# A helical minibinder for a Sphingomonadaceae DUF736 domain-containing protein

## The starting design and its site

The starting design is a 63-residue minibinder with two helices joined by a loop. Its target is a DUF736 domain-containing protein from Sphingomonadaceae.

Target sequence: MIDIGTFEVVDDGFKGRIRTLCLDAEIVVHALRSHDRAISGYDVRLGPDAFGTRIGCGVSRVNGALGPCIELLLDDPSFAAPIRATLYPSLLGGGRHDLFWSKPSGRWKIE

Starting binder sequence: SGEEEERERKLEEFLPNLEIKAIMLRKAARAIRSGALSGRERRQTIARARKILRRLMRQAAAI

In silico complex, binder last:
């Protein structure tokens, strides 16, 4: 597990920054709302607003051990493979969230 | 056996959770040490950390 970003709750989802070796960018995780205003998913875009280049999507989950979280799938032509990462509420509170990257299950063979 | 499979499943769930919580706890400690948190924020952060530690201990005991 690697902490790759910090995010804050905003009116329409989350806003924060991803920092990895090859990705250092402001990111918006924009809530998609159904007719009844319930969140049906998330659209992930380059910031600073929700109208930038789309780089992925997200879904709400409940992890039994960790509680509520948001699973993100990030995919861009510059990526060798899609990036899976998960937003969790920070211990610091105040709507702060941390983005964690994990290795894909079933190890890849590098050729 | 079914007991070994259940123990392995619990371990596979526990290890990623432990790793994430360790990172979160380290970030909380750095924030407290830096003085960036108000007295109220610091107390709330410590309370959340205590809950995390208790939950981790329960999960470990169940393996």
């Amino acid at each position: 597990m690697i902490d790759i970003g910090t995010f804050e709750v905003v009116d329409d989802g989350f806003k924060g920054r991803i920092r990895t070796l090859c990705l250092d960018a402001e990111i918006v995780v924009h809530a998609l709302r159904s007719h009844d205003r319930a969140i049906s998913g998330y659209d992930v875009r380059l910031g600073p607003d929700a109208f930038g280049t789309r780089i992925g999507c997200g879904v709400s989950r409940v992890n039994g051990a960790l509680g509520p979280c948001i699973e993100l799938l990030l995919d861009d032509p510059s990526f060798a493979a899609p990036i899976r990462a998960t937003l969790y509420p920070s211990l610091l509170g105040g709507g702060r969230h941390d983005l964690f990257w994990s290795k894909p299950s079933g190890r890849w063979k590098i050729e | 056996s079914g007991e070994e499979e259940e123990r392995e499943r619990k371990l596979e769930e526990f290890l990623p959770n432990l790793e994430i919580k360790a990172i979160m706890l380290r970030k909380a400690a750095r924030a407290i040490r830096s003085g960036a948190l108000s007295g109220r924020e610091r107390r709330q952060t410590i309370a959340r950390a205590r809950k995390i530690l208790r939950r981790l201990m329960r999960q470990a005991a169940a393996i």

All structures and binding effects described here come from computation, not measurement.

Binder helix 1 makes most of the contacts. Its Ile20, Ile23 and Met24 cover a hydrophobic patch formed by the target's Met1, Leu66, Tyr88, Leu91 and Phe100. At the edges, binder Asn17 and Lys21 lie against target Leu66, and binder Lys27 forms salt bridges with target Asp3 and Asp98. Target Leu91, on a loop, also meets Leu25 and Ala28 of helix 1 and Arg48 and Ile52 of helix 2.

Each variant is made from the working design, the best so far, and compared with it. Swaps always refer to binder positions.

## The target's N-terminus and hydrophobic patch

Introducing p.Glu19Tyr + p.Arg48Met into the binder decreases its predicted affinity for the target. In the working design, Glu19 hydrogen-bonds to the backbone of target Met1, and Arg48 to that of target Leu91. The variant cannot be placed reliably on the target, so its contacts are unknown. Losing polar anchors on both helices could be responsible, but neither swap can be blamed individually.

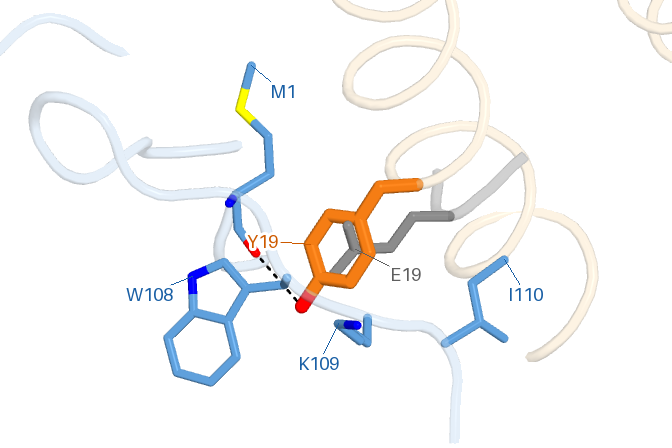
Close-up of p.Glu19Tyr near target Met1, Trp108, Lys109 and Ile110, with the old side chain gray, the new one orange and target residues blue. Throughout, dashed lines are the polar contacts of just the one model drawn; the discussion ignores those that don't recur across predictions.

The predicted affinity for p.Glu19Asp + p.Ile23Gln is essentially unaltered. The shorter Asp19 loses the hydrogen bond and only grazes target Met1. Gln23 keeps the contact Ile23 has with target Phe100 and adds hydrogen bonds to the backbone of target Met1 and Asp3. Elsewhere, binder Lys27 bonds to target Thr6, and binder Thr45 to the backbone of target Leu91. Gains and losses may cancel, and the starting sequence remains the working design.

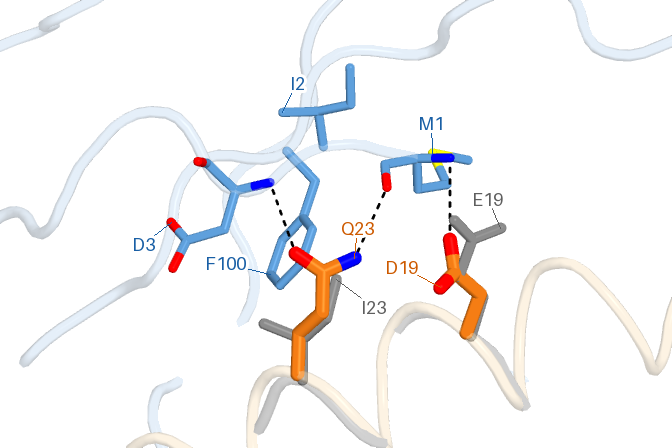
Close-up of p.Glu19Asp + p.Ile23Gln with target Met1, Ile2, Asp3 and Phe100.

Modelled binding to the target under p.Ile20Asp is impaired. Ile20 sits in the middle of the patch, against target Met1, Leu66, Tyr88 and Phe100, while the aspartate variant has no dependable binding position. The probable reason is that a carboxylate here must give up its water without finding a compensating charge. Ile20 stays.

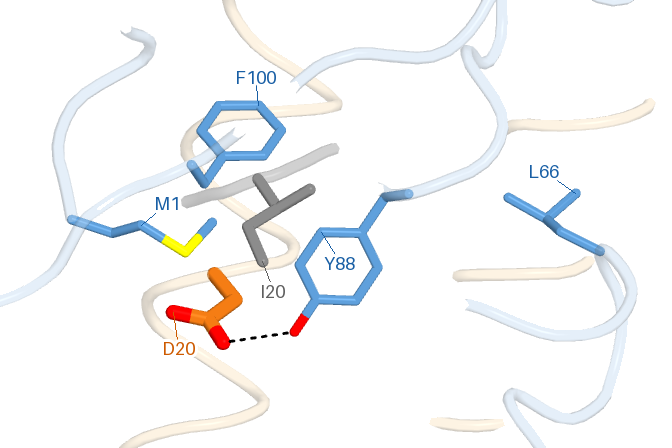
Close-up of p.Ile20Asp with target Met1, Leu66, Tyr88 and Phe100.

## Around the target's Leu66 and Leu91 loops

From what the model says, p.Leu37Phe likely has little effect on binding. Leu37, in the binder's loop, just brushes target Leu92, whereas the larger phenylalanine rests against it. Binder Lys27 also gains a hydrogen bond to target Thr6. Extra contact at this rim appears to be worth little, and the swap is not kept.

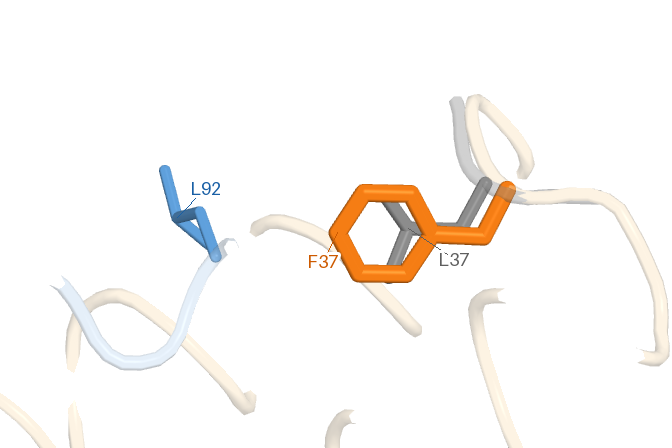
Close-up of p.Leu37Phe with target Leu92.

Compared with the working design, p.Phe14Leu + p.Asn17Tyr is predicted to enhance affinity for the target. Position 14 on helix 1 makes no lasting target contact with either side chain. Tyr17 lies against target Ala65 and Leu66, as Asn17 does, and binder Leu37 now settles onto target Leu92. These contacts do not reveal which swap matters. Both pass into the working design.

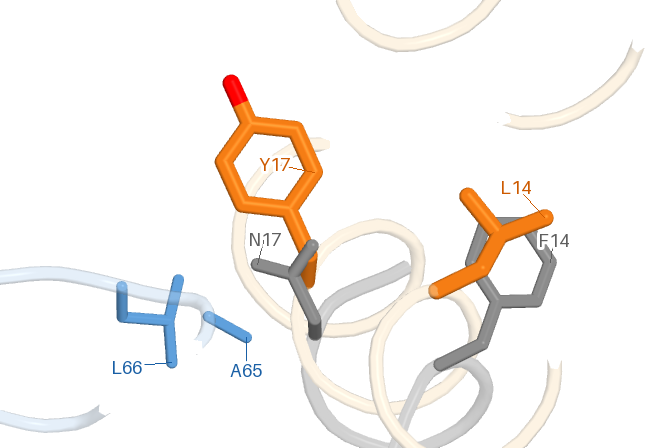
Close-up of p.Phe14Leu + p.Asn17Tyr with target Ala65 and Leu66.

Introducing p.Lys21Phe greatly increases the binder's predicted affinity. Lys21 leans on target Leu66, yet Phe21 only skims Leu66 and Leu91, so direct contact hardly explains the gain. The surroundings change more. Binder Ala31 reaches target Leu92, and binder Thr45 meets target Leu91 and hydrogen-bonds to its backbone. Binder Leu25 and Ile52 leave Leu91, and a salt bridge from binder Glu41 to target Arg96 disappears. Removing a charge beside the leucines may let the helices seat more favorably. Phe21 joins the working design.

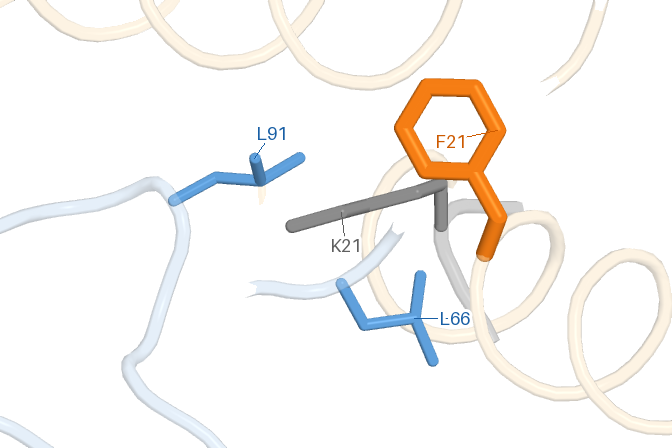
Close-up of p.Lys21Phe with target Leu66 and Leu91.

For p.Ile32Met, the computed affinity is about the same. Neither side chain at this helix 1 position engages the target consistently, which probably explains the tolerance. A new contact between binder Arg48 and target Gly93 brings no evident benefit, and Ile32 remains.

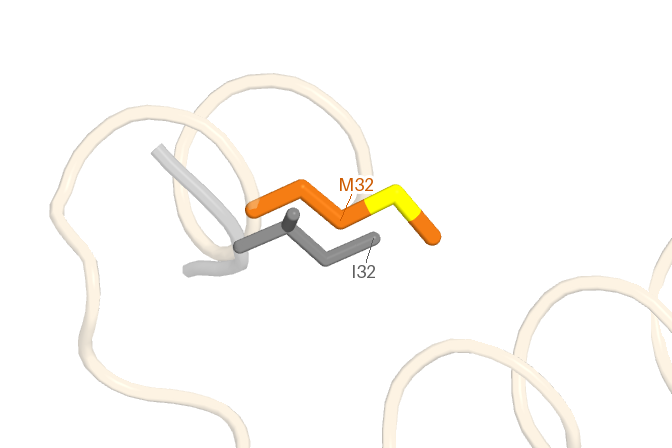
Close-up of p.Ile32Met, with no target residue near enough to be drawn.

Under p.Phe21Glu, predicted binding is severely impaired. Glu21 makes fuller contact with target Leu66 than Phe21 does, but it places a charge against a nonpolar side chain. Binder Thr45 and Ala49 lose their hold on target Leu91. Binder Ile52 returns to Leu91, the salt bridge between binder Glu41 and target Arg96 re-forms, and binder Arg55 bonds to the backbone of target Ala65. The arrangement partly resembles the one with Lys21, suggesting that either charge is unwelcome here. Phe21 is retained.

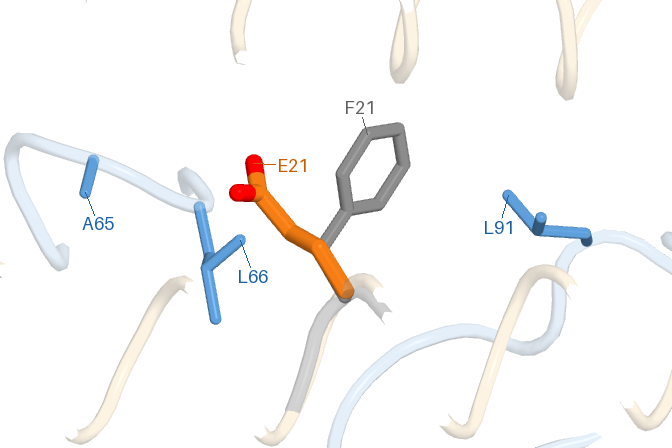
Close-up of p.Phe21Glu with target Ala65, Leu66 and Leu91.

## The target's Tyr88 and Asp98 strands

According to the model, p.Met24Leu + p.Arg55Asp likely diminishes binding. Leu24 keeps methionine's contacts with target Leu91 and Phe100, but exchanges Tyr88 for Asp98. On helix 2, Arg55 rests on target Ala65, which the shorter Asp55 scarcely reaches. Binder Leu25 regains target Leu91. Either the branched leucine or the charge reversal could account for the drop, and neither is adopted.

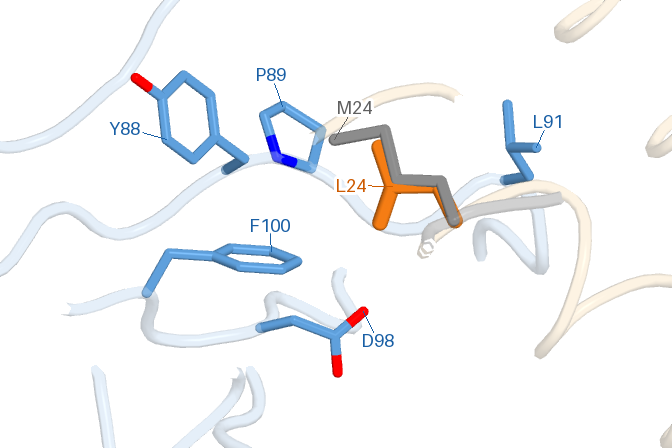
Close-up of p.Met24Leu with target Tyr88, Pro89, Leu91, Asp98 and Phe100.

Relative to the working design, p.Met24Tyr + p.Ala28Leu is predicted to reduce affinity sharply. Tyr24 spreads over target Pro89, Ser90, Leu91, Asp98 and Phe100, hydrogen-bonding to Asp98 and to the backbone of Tyr88 and Pro89. Leu28, however, loses the contact Ala28 has with target Leu91. Although binder Tyr17 and Phe21 gain contacts, binder Lys27 loses its salt bridge to target Asp98, Ala31 leaves target Leu92, and Thr45 loses its bond to target Leu91. The combined bulk plausibly pushes the binder off the Leu91 loop. Both swaps are discarded.

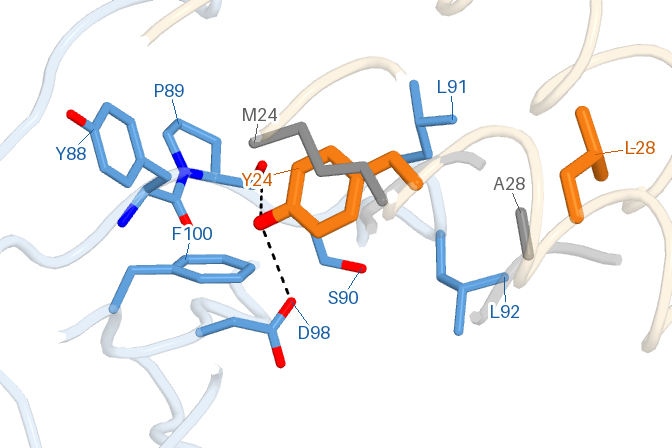
Close-up of p.Met24Tyr + p.Ala28Leu with target Tyr88, Pro89, Ser90, Leu91, Leu92, Asp98 and Phe100.

Introducing p.Lys27Ser lowers the computed affinity. Lys27 reaches from helix 1 to pair with target Asp3 and Asp98, while the short, neutral serine holds no regular contact. Binder Arg48 picks up target Gly93, apparently too little to compensate. This single swap supports a long, positive side chain facing the aspartates, and Lys27 stays.

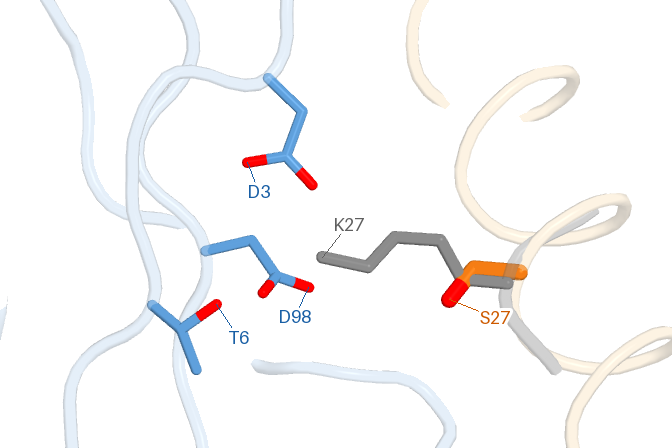
Close-up of p.Lys27Ser with target Asp3, Thr6 and Asp98.

## The rim of the interface

The predicted affinity for p.Glu12Arg is effectively unaltered. Position 12 lies early in helix 1, and neither residue makes a persistent contact with the target. The charge reversal is probably too far from the interface to matter, and it is not carried forward.

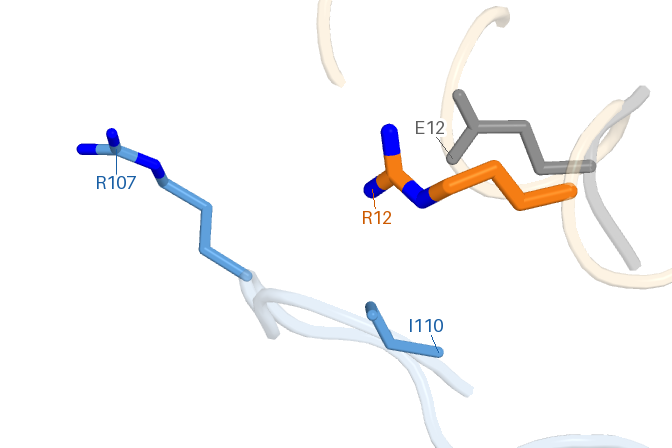
Close-up of p.Glu12Arg with target Arg107 and Ile110.

Modelled binding under p.Ala28Arg is impaired. Ala28 simply sits against target Leu91. Arg28 touches Leu91 and Leu92, hydrogen-bonds to target Ser90 and forms a salt bridge with target Asp98. Further contacts appear from binder Glu19, Glu41 and Arg48, but Arg48 loses its bond to the backbone of target Leu91, and binder Ala31 and Ala49 leave target Leu92 and Leu91, respectively. As with the variant containing Leu28, a larger residue seems to disturb the close fit around this loop. Ala28 remains.

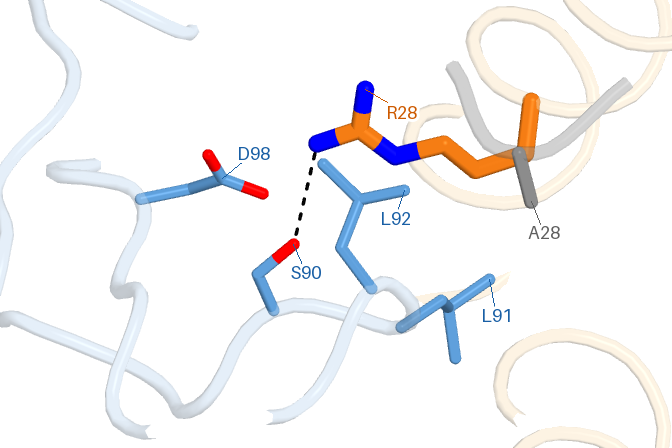
Close-up of p.Ala28Arg with target Ser90, Leu91, Leu92 and Asp98.

The model suggests that p.Phe21Trp + p.Leu37Glu likely diminishes binding. Trp21 bears on target Leu91 more firmly than Phe21 does but no longer brushes Leu66. Glu37 keeps only a trace of the contact Leu37 has with target Leu92, and binder Arg48 gains target Gly93. The larger ring may fit poorly, or the charge may be unwelcome beside Leu92. The pair cannot separate these explanations, and the working design stands.

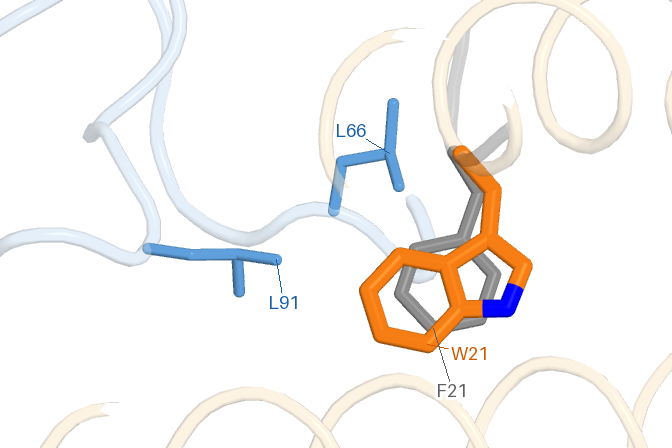
Close-up of p.Phe21Trp with target Leu66 and Leu91.

Compared with the working design, p.Tyr17Asn is predicted to enhance affinity. At this stage Tyr17 hydrogen-bonds to target Asn63 and lies against Asn63, Ala65 and Leu66. Asn17 keeps the hydrogen bond and the Leu66 contact with a much smaller side chain, though the contacts alone do not explain the gain. The swap restores the starting residue and is kept. It hints that the earlier gain came from p.Phe14Leu, but that swap is never tested alone, and the arrival of Phe21 may have changed what position 17 prefers.

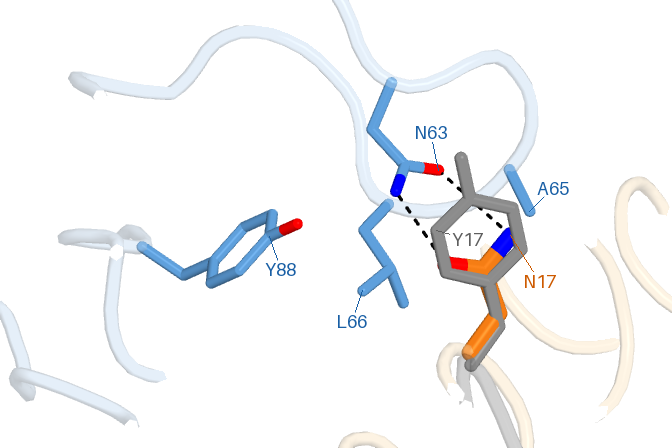
Close-up of p.Tyr17Asn with target Asn63, Ala65, Leu66 and Tyr88.

Introducing p.Leu15Met leaves predicted affinity roughly unchanged. Neither residue at this helix 1 position stays in touch with the target, so a conservative hydrophobic exchange probably has little to alter. Leu15 is retained.

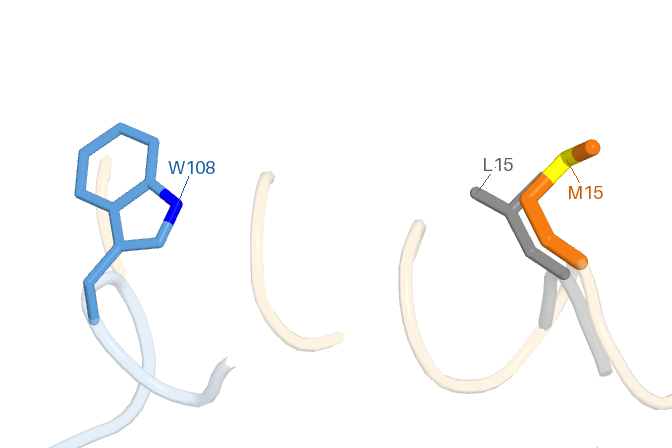
Close-up of p.Leu15Met with target Trp108.

## What the target wants from a binder

The best design differs from the start by p.Phe14Leu + p.Lys21Phe. It is predicted to bind far better, and its interface is modelled with confidence.

Final binder sequence: SGEEEERERKLEELLPNLEIFAIMLRKAARAIRSGALSGRERRQTIARARKILRRLMRQAAAI

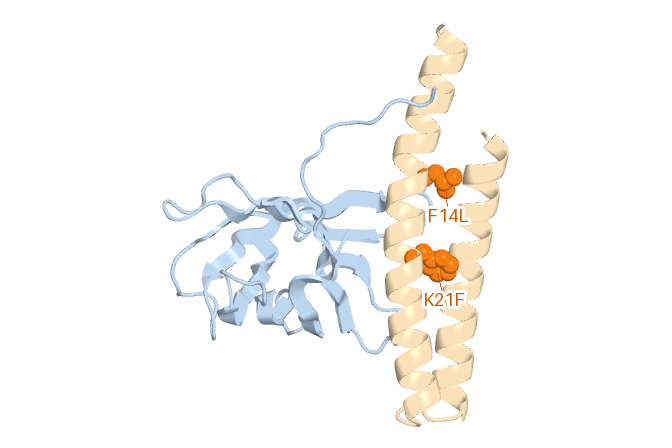
The whole final complex, with the target pale blue, the binder pale orange and side chains that differ from the start shown as orange spheres.

The predictions favor a hydrophobic face on helix 1, with Ile20, Ile23 and Met24 covering the patch around target Tyr88 and Phe100. Position 20 should stay nonpolar. Position 23 accepts glutamine, at least alongside Asp19. Methionine is the best-supported choice at 24, although its replacements are tested only in pairs. At 21, phenylalanine is strongly favored over lysine or glutamate, despite its slight direct contact.

Around the core, the predictions favor a long, positive residue at binder position 27 for target Asp3 and Asp98, and asparagine at 17 for target Asn63. The target's Leu91 and Leu92 loop appears to want a close fit, provided by binder Ala28, Ala31, Leu37 and Ala49, with Thr45 and Arg48 hydrogen-bonding to its backbone. Binder Arg55 makes a similar bond at target Ala65. Binder positions 12, 15 and 32 tolerate the swaps tried.

The modelled results argue against charge at binder positions 20 and 21, bulk at 28, and a short, neutral residue at 27. New hydrogen bonds and salt bridges are no guarantee of better predicted binding, especially when they come at the expense of the fit around target Leu91.